# Fitting an antibody Fv to a CRM domain

The starting design is an antibody Fv modelled against the helices and adjoining loops of a CRM domain-containing protein from a Cycloclasticus symbiont of Bathymodiolus heckerae.

Target: MPLLQKQLKNLRKLAHHQKVIVIVGQHGLTDSVMFEIDNALEIHELLKVRISAGDKTDRNQVIDNIAQQTQSEIVQRIGHIAVFYRQGENNKFST

Starting design: VH: QVQLVQSGAEVKKPGSSVKVSCKASGGTFSKDIIIWVRQAPGQGLEWMGRIGVLYGTTNYAQKFQGRVTITADKSTTTAYMELSSLRSEDTAVYYCARLVNPYNQKRSEDWGQGTLVTVSS VL: DIQMTQSPSTLSASVGDRVTITCRASQSIYKRLAWYQQKPGKAPKLLIYKASRLQSGVPSRFSGSGSGTEFTLTISSLQPDDFATYYCQQLYSMTLTFGQGTKLEIK

Numbering runs sequentially along each chain. Binder residues are marked VH or VL, and unmarked residues belong to the target.

VH Arg50, Tyr55, Thr57 and Tyr103 gather around Asp31, with both tyrosines also lying against Met34. VL Arg32, Lys50 and Arg53 form salt bridges with Asp38, Glu42 and Glu89, respectively, while VL Tyr92 meets Asn39. All structures and effects described here come from computational prediction, with nothing measured.

## 1. VL R32I

What happens when isoleucine replaces this CDR-L1 arginine?

Result: VL R32I is predicted to be very harmful. The arginine makes a salt bridge with Asp38 and a hydrogen bond to Asn39, despite the like charge of Arg86 nearby. Isoleucine's side chain can supply neither, which probably explains the loss, although the mutant cannot be placed reliably enough to read its contacts.

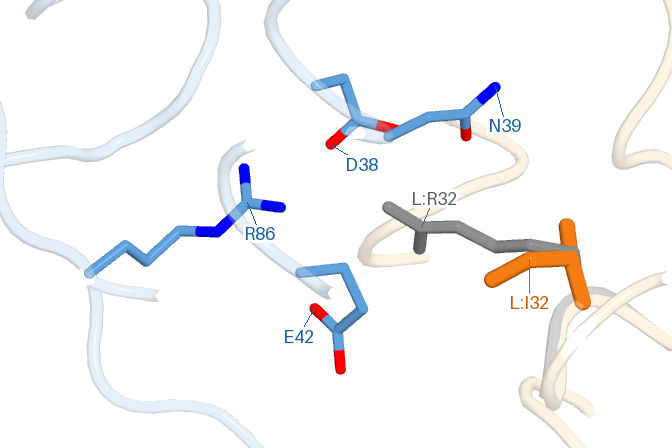
VL R32I is overlaid on the earlier pose, with the old side chain gray, the new one orange, and target Asp38, Asn39, Glu42 and Arg86 blue. The close-ups each come from a single predicted structure, whose polar contacts are dashed; some don't hold up in repeat predictions, and the text doesn't count them.

## 2. VH L99Y

Does a tyrosine near the base of CDR-H3 make a difference?

Result: The calculation is indifferent to VH L99Y. Neither leucine nor tyrosine keeps up a contact with the target, so the ring appears to add nothing to the interface. Leucine stays.

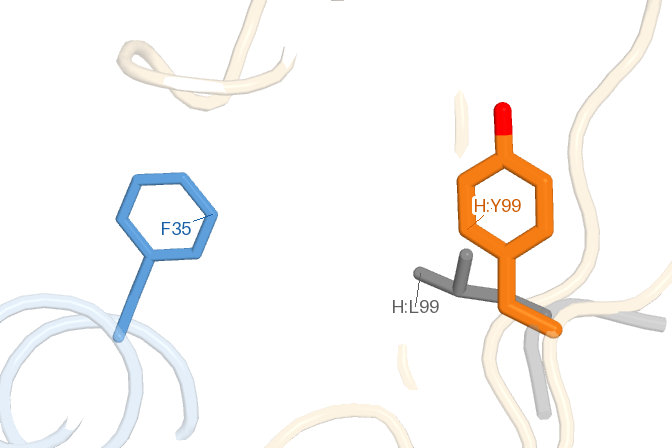
VH L99Y is shown with target Phe35.

## 3. VH L54I + VL R53K

How do conservative swaps in CDR-H2 and CDR-L2 fare together?

Result: VH L54I + VL R53K is predicted to be harmless, with no clear gain, and is not kept. Either side chain at VH 54 only grazes Gln69. Lysine at VL 53 preserves the salt bridge with Glu89, suggesting that either positive residue can serve there.

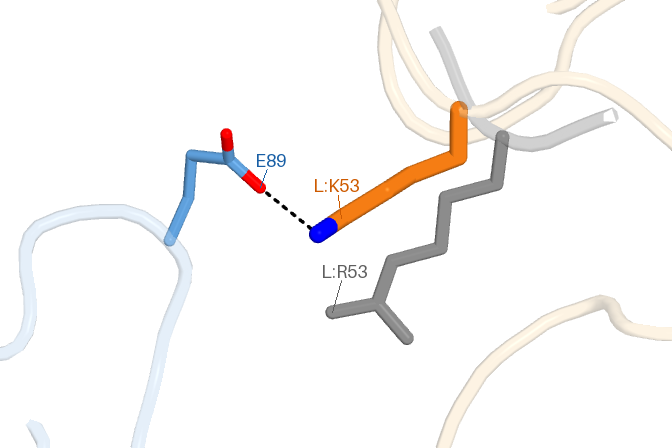
VL R53K is shown with target Glu89.

## 4. VL Y92Q

What follows from trading a CDR-L3 tyrosine for glutamine?

Result: VL Y92Q is predicted to destabilize the complex and is dropped. Tyrosine rests against Asn39 and also holds it through a backbone hydrogen bond. Glutamine makes no lasting contact, the pose shifts, and VH Asn104 leaves Thr70. A backbone bond can evidently depend on its side chain, perhaps because the ring keeps the loop seated.

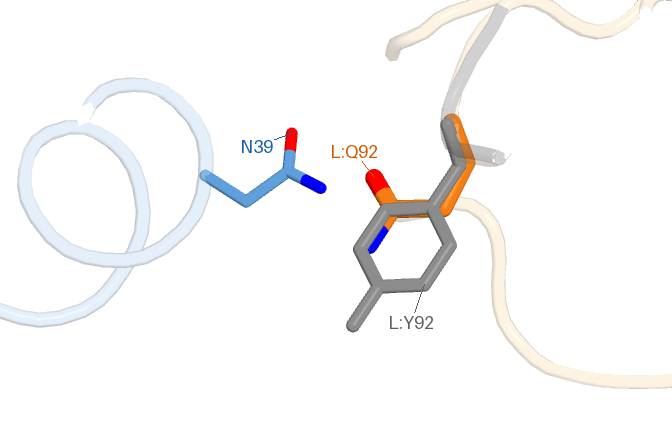
VL Y92Q is shown with target Asn39.

## 5. VH G52N

What does adding a side chain at this CDR-H2 glycine do?

Result: VH G52N is favored by the calculation, and the mutant becomes the best design so far. Glycine hardly reaches Asp31, whereas asparagine fits against it and forms a hydrogen bond. A short amide donor plausibly suits this carboxylate. Elsewhere, VH Tyr103 takes over the Thr70 contact from VH Asn104, which now meets Arg86, and VL Lys50 reaches Glu89.

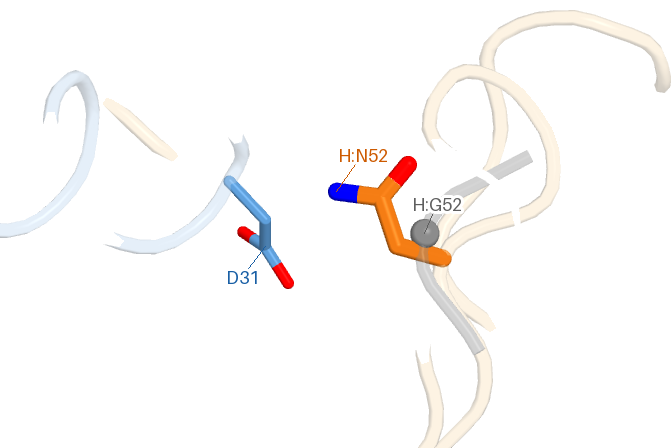
VH G52N is shown with target Asp31.

## 6. VH P102V

With VH Asn52 in place, how does valine compare with this CDR-H3 proline?

Result: VH P102V has little predicted effect, so proline stays. Both residues merely brush Asp38. VL Arg53 gains contact with Glu89 while VH Lys106 loses a salt bridge with Asp38, hinting that this bridge is dispensable.

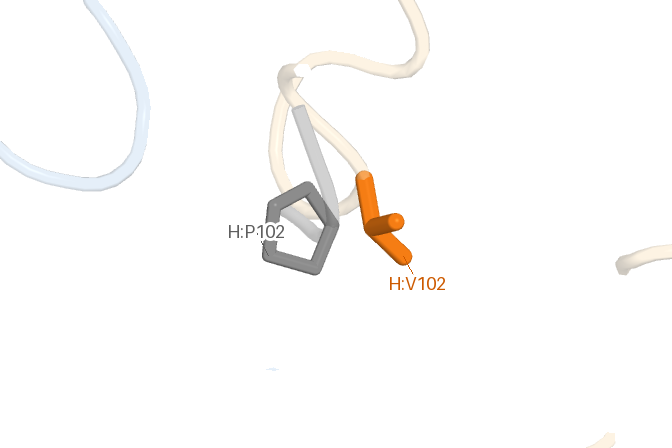
VH P102V is shown with no target residue near enough to draw.

## 7. VL S52D

How is a negative charge received in CDR-L2?

Result: VL S52D comes out about neutral in the calculation and is not adopted. Serine lies at the fringe of Glu89, and aspartate has no consistent target contact. VL Lys50 no longer leans on Glu89, nor VH Asn104 on Arg86, apparently at little cost.

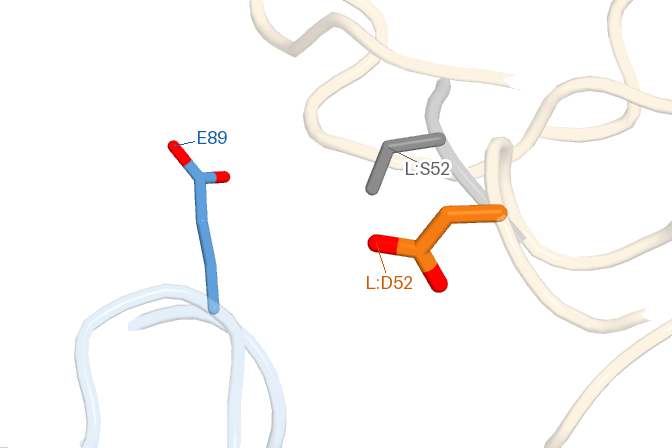
VL S52D is shown with target Glu89.

## 8. VL R32K

How does lysine compare with arginine opposite Asp38?

Result: The calculation disfavors VL R32K, and arginine stays. In the best design so far, arginine bridges to both Asp38 and Glu42 and hydrogen-bonds to the Asp38 backbone. Lysine keeps the Asp38 salt bridge and bonds to Asn39, but only touches Glu42. VH Lys106 and VL Lys50 lose their bridges to Asp38 and Glu89, respectively, though VL Lys31 gains one to Glu89. Charge alone seems insufficient: arginine's broad guanidinium group may be better at engaging neighboring partners together.

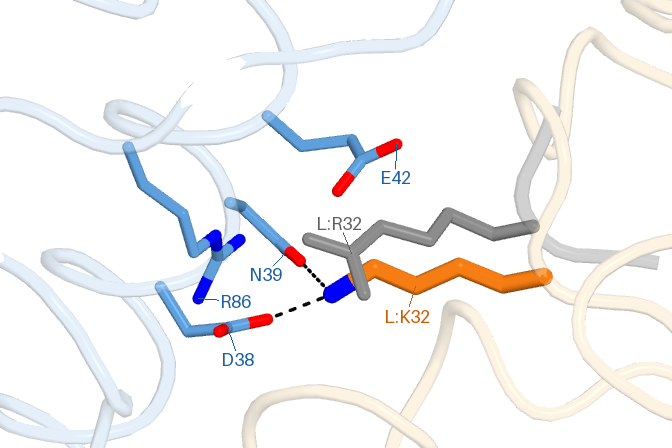
VL R32K is shown with target Asp38, Asn39, Glu42 and Arg86.

## 9. VH I34F + VH N104G

What comes of enlarging a CDR-H1 side chain while removing one in CDR-H3?

Result: VH I34F + VH N104G is predicted to be helpful, and both swaps are carried forward. VH 34 has no persistent target contact before or after. At VH 104, glycine gives up asparagine's hydrogen bonds with Asp38 and Arg86 and just skims Gln69 and Gln71.

Its neighbor VH Gln105 now lies against Arg86 and forms hydrogen bonds with Gln71 and the Gln87 backbone, while some contacts with Phe35 and Asp38 disappear elsewhere. Glycine may let the loop settle differently, but neither swap is tested alone, so the credit cannot be assigned.

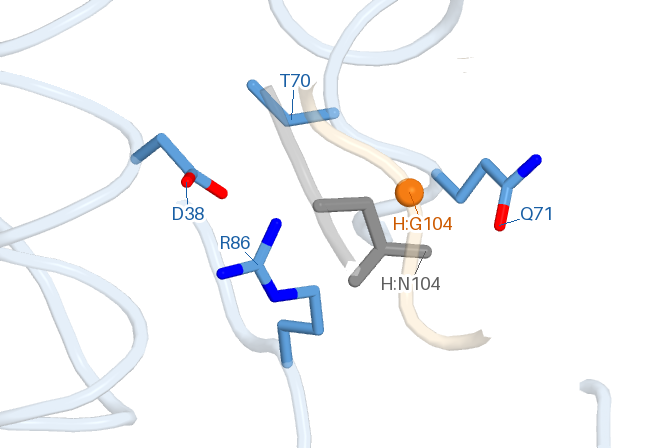
VH N104G is shown with target Asp38, Thr70, Gln71 and Arg86.

## 10. VH Y103F

What is the effect of removing this CDR-H3 tyrosine's hydroxyl?

Result: VH Y103F is predicted to be harmless but no real advance, so tyrosine remains. The hydrogen bond to Asp31 and the Gln69 contact go. Phenylalanine still covers Met34, Asp38 and Thr70, adds Phe35, and keeps the backbone bond to Arg86. The ring seems to matter more than its hydroxyl.

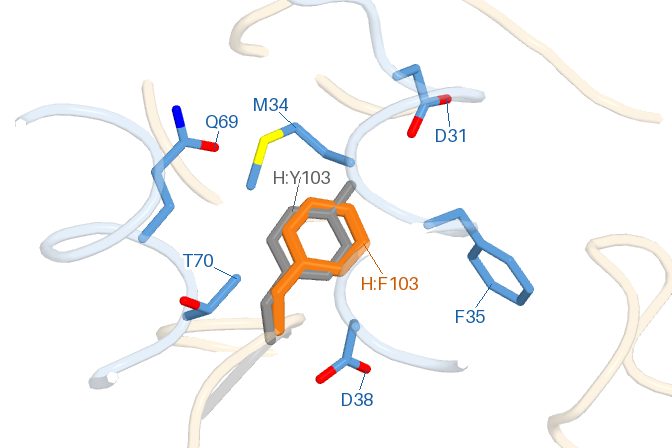
VH Y103F is shown with target Asp31, Met34, Phe35, Asp38, Gln69 and Thr70.

## 11. VH Q105P

How does CDR-H3 respond to a proline beside its new glycine?

Result: VH Q105P is predicted to stabilize the complex and joins the best design so far. Glutamine's hydrogen bonds with Gln71 and Gln87 vanish, and proline nestles against Gln71 and Arg86. VH Tyr103 regains Phe35 while releasing Asp38 and Thr70. Proline restricts the backbone, and holding the loop in a suitable shape may outweigh the lost bonds.

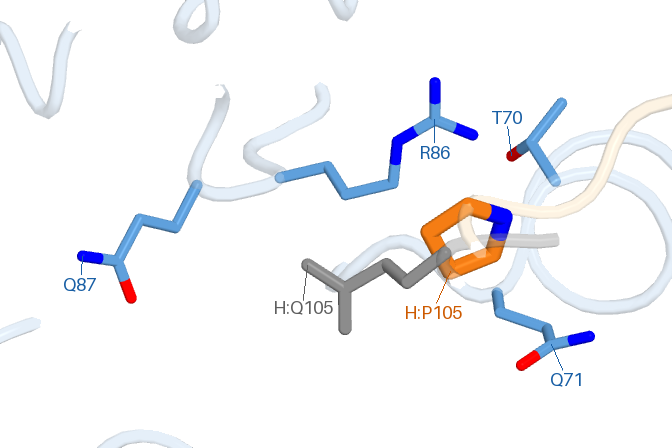
VH Q105P is shown with target Thr70, Gln71, Arg86 and Gln87.

## 12. VH Y103M

What if a flexible hydrophobic chain takes the place of the CDR-H3 ring?

Result: VH Y103M is disfavored by the calculation and set aside. Methionine keeps Met34 and touches Asp38 and Thr70, but loses Phe35, Gln69, the Asp31 hydrogen bond and the backbone bond to Arg86. Since phenylalanine is tolerated, the likely deficit is a flat, rigid ring that fits the helix and positions the backbone.

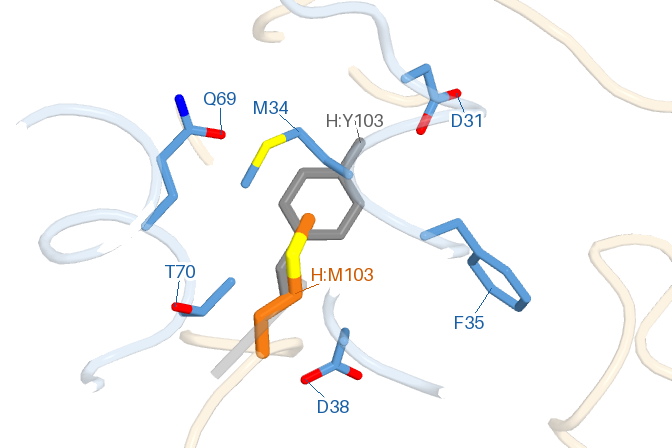
VH Y103M is shown with target Asp31, Met34, Phe35, Asp38, Gln69 and Thr70.

## 13. VH Y103G + VL K31S

What happens when residues in CDR-H3 and CDR-L1 both shrink?

Result: VH Y103G + VL K31S is predicted to be harmful, and neither swap is kept. Glycine retains the backbone bond to Arg86 but none of tyrosine's contacts with Asp31, Met34, Phe35 and Gln69. Serine loses lysine's hydrogen bond to Asn90 and most of its contact with Glu89. The missing ring is a plausible cause, given the methionine mutant, though this pair does not isolate it.

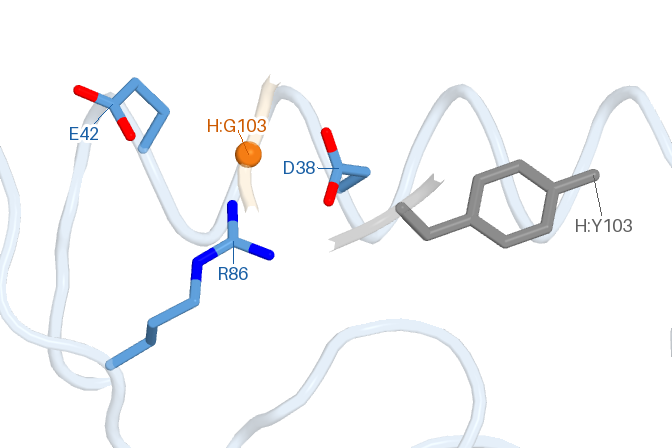
VH Y103G is shown with target Asp38, Glu42 and Arg86, the old binder overlaid on the new pose.

## 14. VH N52H + VH Y55P

How does CDR-H2 fare with a histidine and a proline?

Result: The calculation strongly disfavors VH N52H + VH Y55P, and the mutant is discarded. Histidine touches and hydrogen-bonds to Asp31 much as asparagine does. Proline, however, abandons tyrosine's contacts with Leu29, Thr30, Asp31 and Met34 and its bond to Gln69. Uncovering that patch may explain the loss, but an altered backbone or histidine's bulk could contribute.

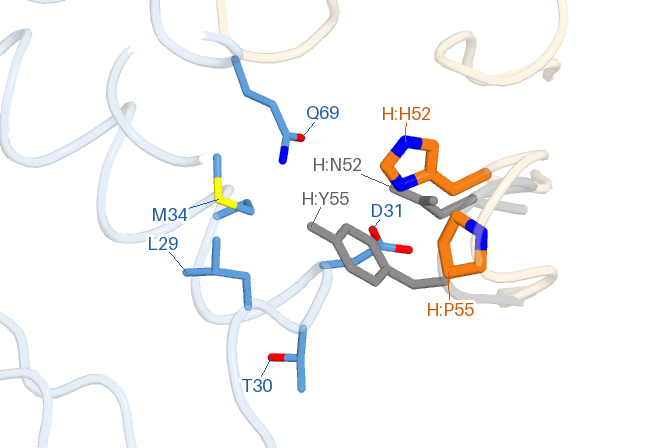
VH N52H + VH Y55P is shown with target Leu29, Thr30, Asp31, Met34 and Gln69.

## 15. VH Y55F

What does phenylalanine do in place of the same CDR-H2 tyrosine?

Result: VH Y55F leaves predicted stability about where it was, and tyrosine stays. The ring still spans Leu29, Thr30, Asp31 and Met34, while VH Thr57 and VL Met94 gain contact with Asp31. The hydrogen bond to Gln69 is lost, so here too the hydroxyl looks optional.

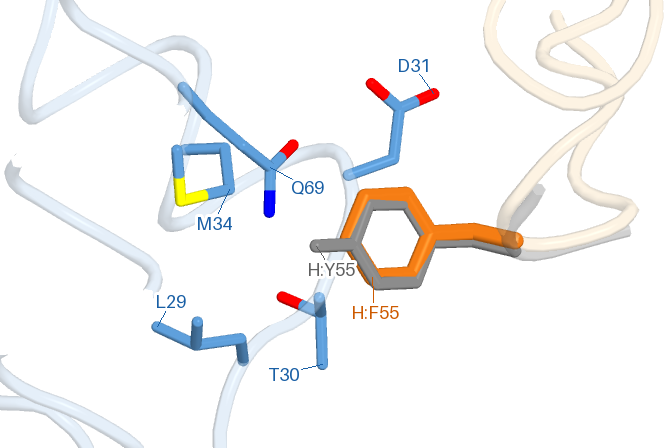
VH Y55F is shown with target Leu29, Thr30, Asp31, Met34 and Gln69.

## 16. VL Y92W

How does a larger ring suit CDR-L3?

Result: VL Y92W is neither favored nor disfavored by the calculation and is not retained. Tryptophan preserves tyrosine's contact and backbone bond with Asn39 and extends to Ile43, while VL Lys31 loses its bond to Asn90 and VL Lys50 eases off Glu89. Set beside the glutamine mutant, this suggests a preference for an aromatic residue, with no reward for extra size.

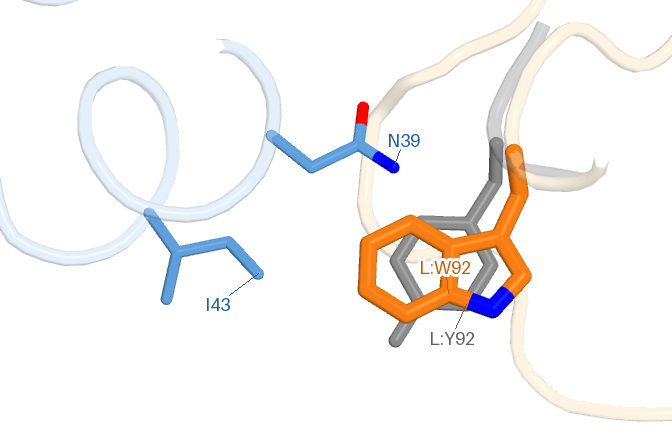
VL Y92W is shown with target Asn39 and Ile43.

## 17. VL K31E

What does reversing this CDR-L1 charge do?

Result: VL K31E is predicted to be harmless, though it does not displace the best design so far. Lysine lies along Glu89 and hydrogen-bonds to Asn90, whereas glutamate scarcely reaches Asn90. These loop contacts apparently contribute little.

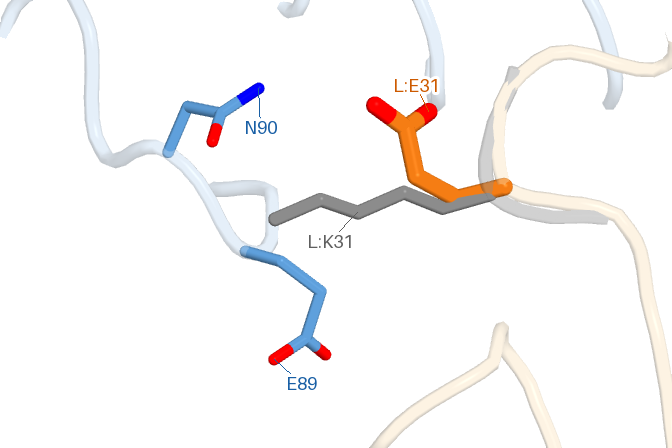
VL K31E is shown with target Glu89 and Asn90.

## The final design and what the target wants

The best design overall carries VH I34F + VH G52N + VH N104G + VH Q105P, with VL unchanged. The calculation favors it by a wide margin over the start and predicts its interface with confidence.

Final design: VH: QVQLVQSGAEVKKPGSSVKVSCKASGGTFSKDIFIWVRQAPGQGLEWMGRINVLYGTTNYAQKFQGRVTITADKSTTTAYMELSSLRSEDTAVYYCARLVNPYGPKRSEDWGQGTLVTVSS VL: DIQMTQSPSTLSASVGDRVTITCRASQSIYKRLAWYQQKPGKAPKLLIYKASRLQSGVPSRFSGSGSGTEFTLTISSLQPDDFATYYCQQLYSMTLTFGQGTKLEIK

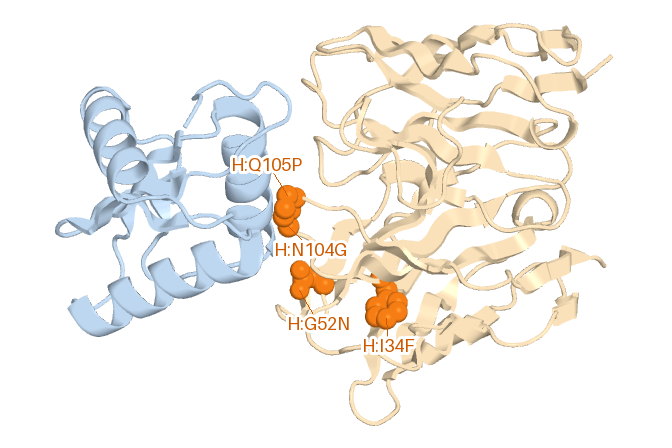
The final complex is shown with the target pale blue, the binder pale orange, and side chains that differ from the start as orange spheres.

The predictions favor a binder that surrounds Asp31 with positive charge and hydrogen-bond donors, here VH Arg50, Asn52 and Thr57. They also favor aromatic rings at VH 55 and VH 103, over the surface formed by Leu29, Met34 and Phe35. Tyrosine and phenylalanine do about equally well at each. Next along CDR-H3, the preferred sequence is VH Gly104 and Pro105, which brings the proline against Gln71 and Arg86, though the glycine is only tested together with VH Phe34.

On VL, the predictions favor arginine at position 32, facing Asp38, Asn39 and Glu42, and tyrosine or tryptophan at position 92, against Asn39. VL Lys50 and Arg53 complement Glu42 and Glu89, with lysine apparently acceptable at VL 53. VL 31 and VL 52 tolerate even an acidic residue.

The changes to avoid, as modelled, are replacing VL Arg32, even with lysine, and removing the rings at VL 92, VH 103 or, judging from a paired swap, VH 55. Individual hydrogen bonds are often expendable in these predictions as long as that arginine and those rings remain.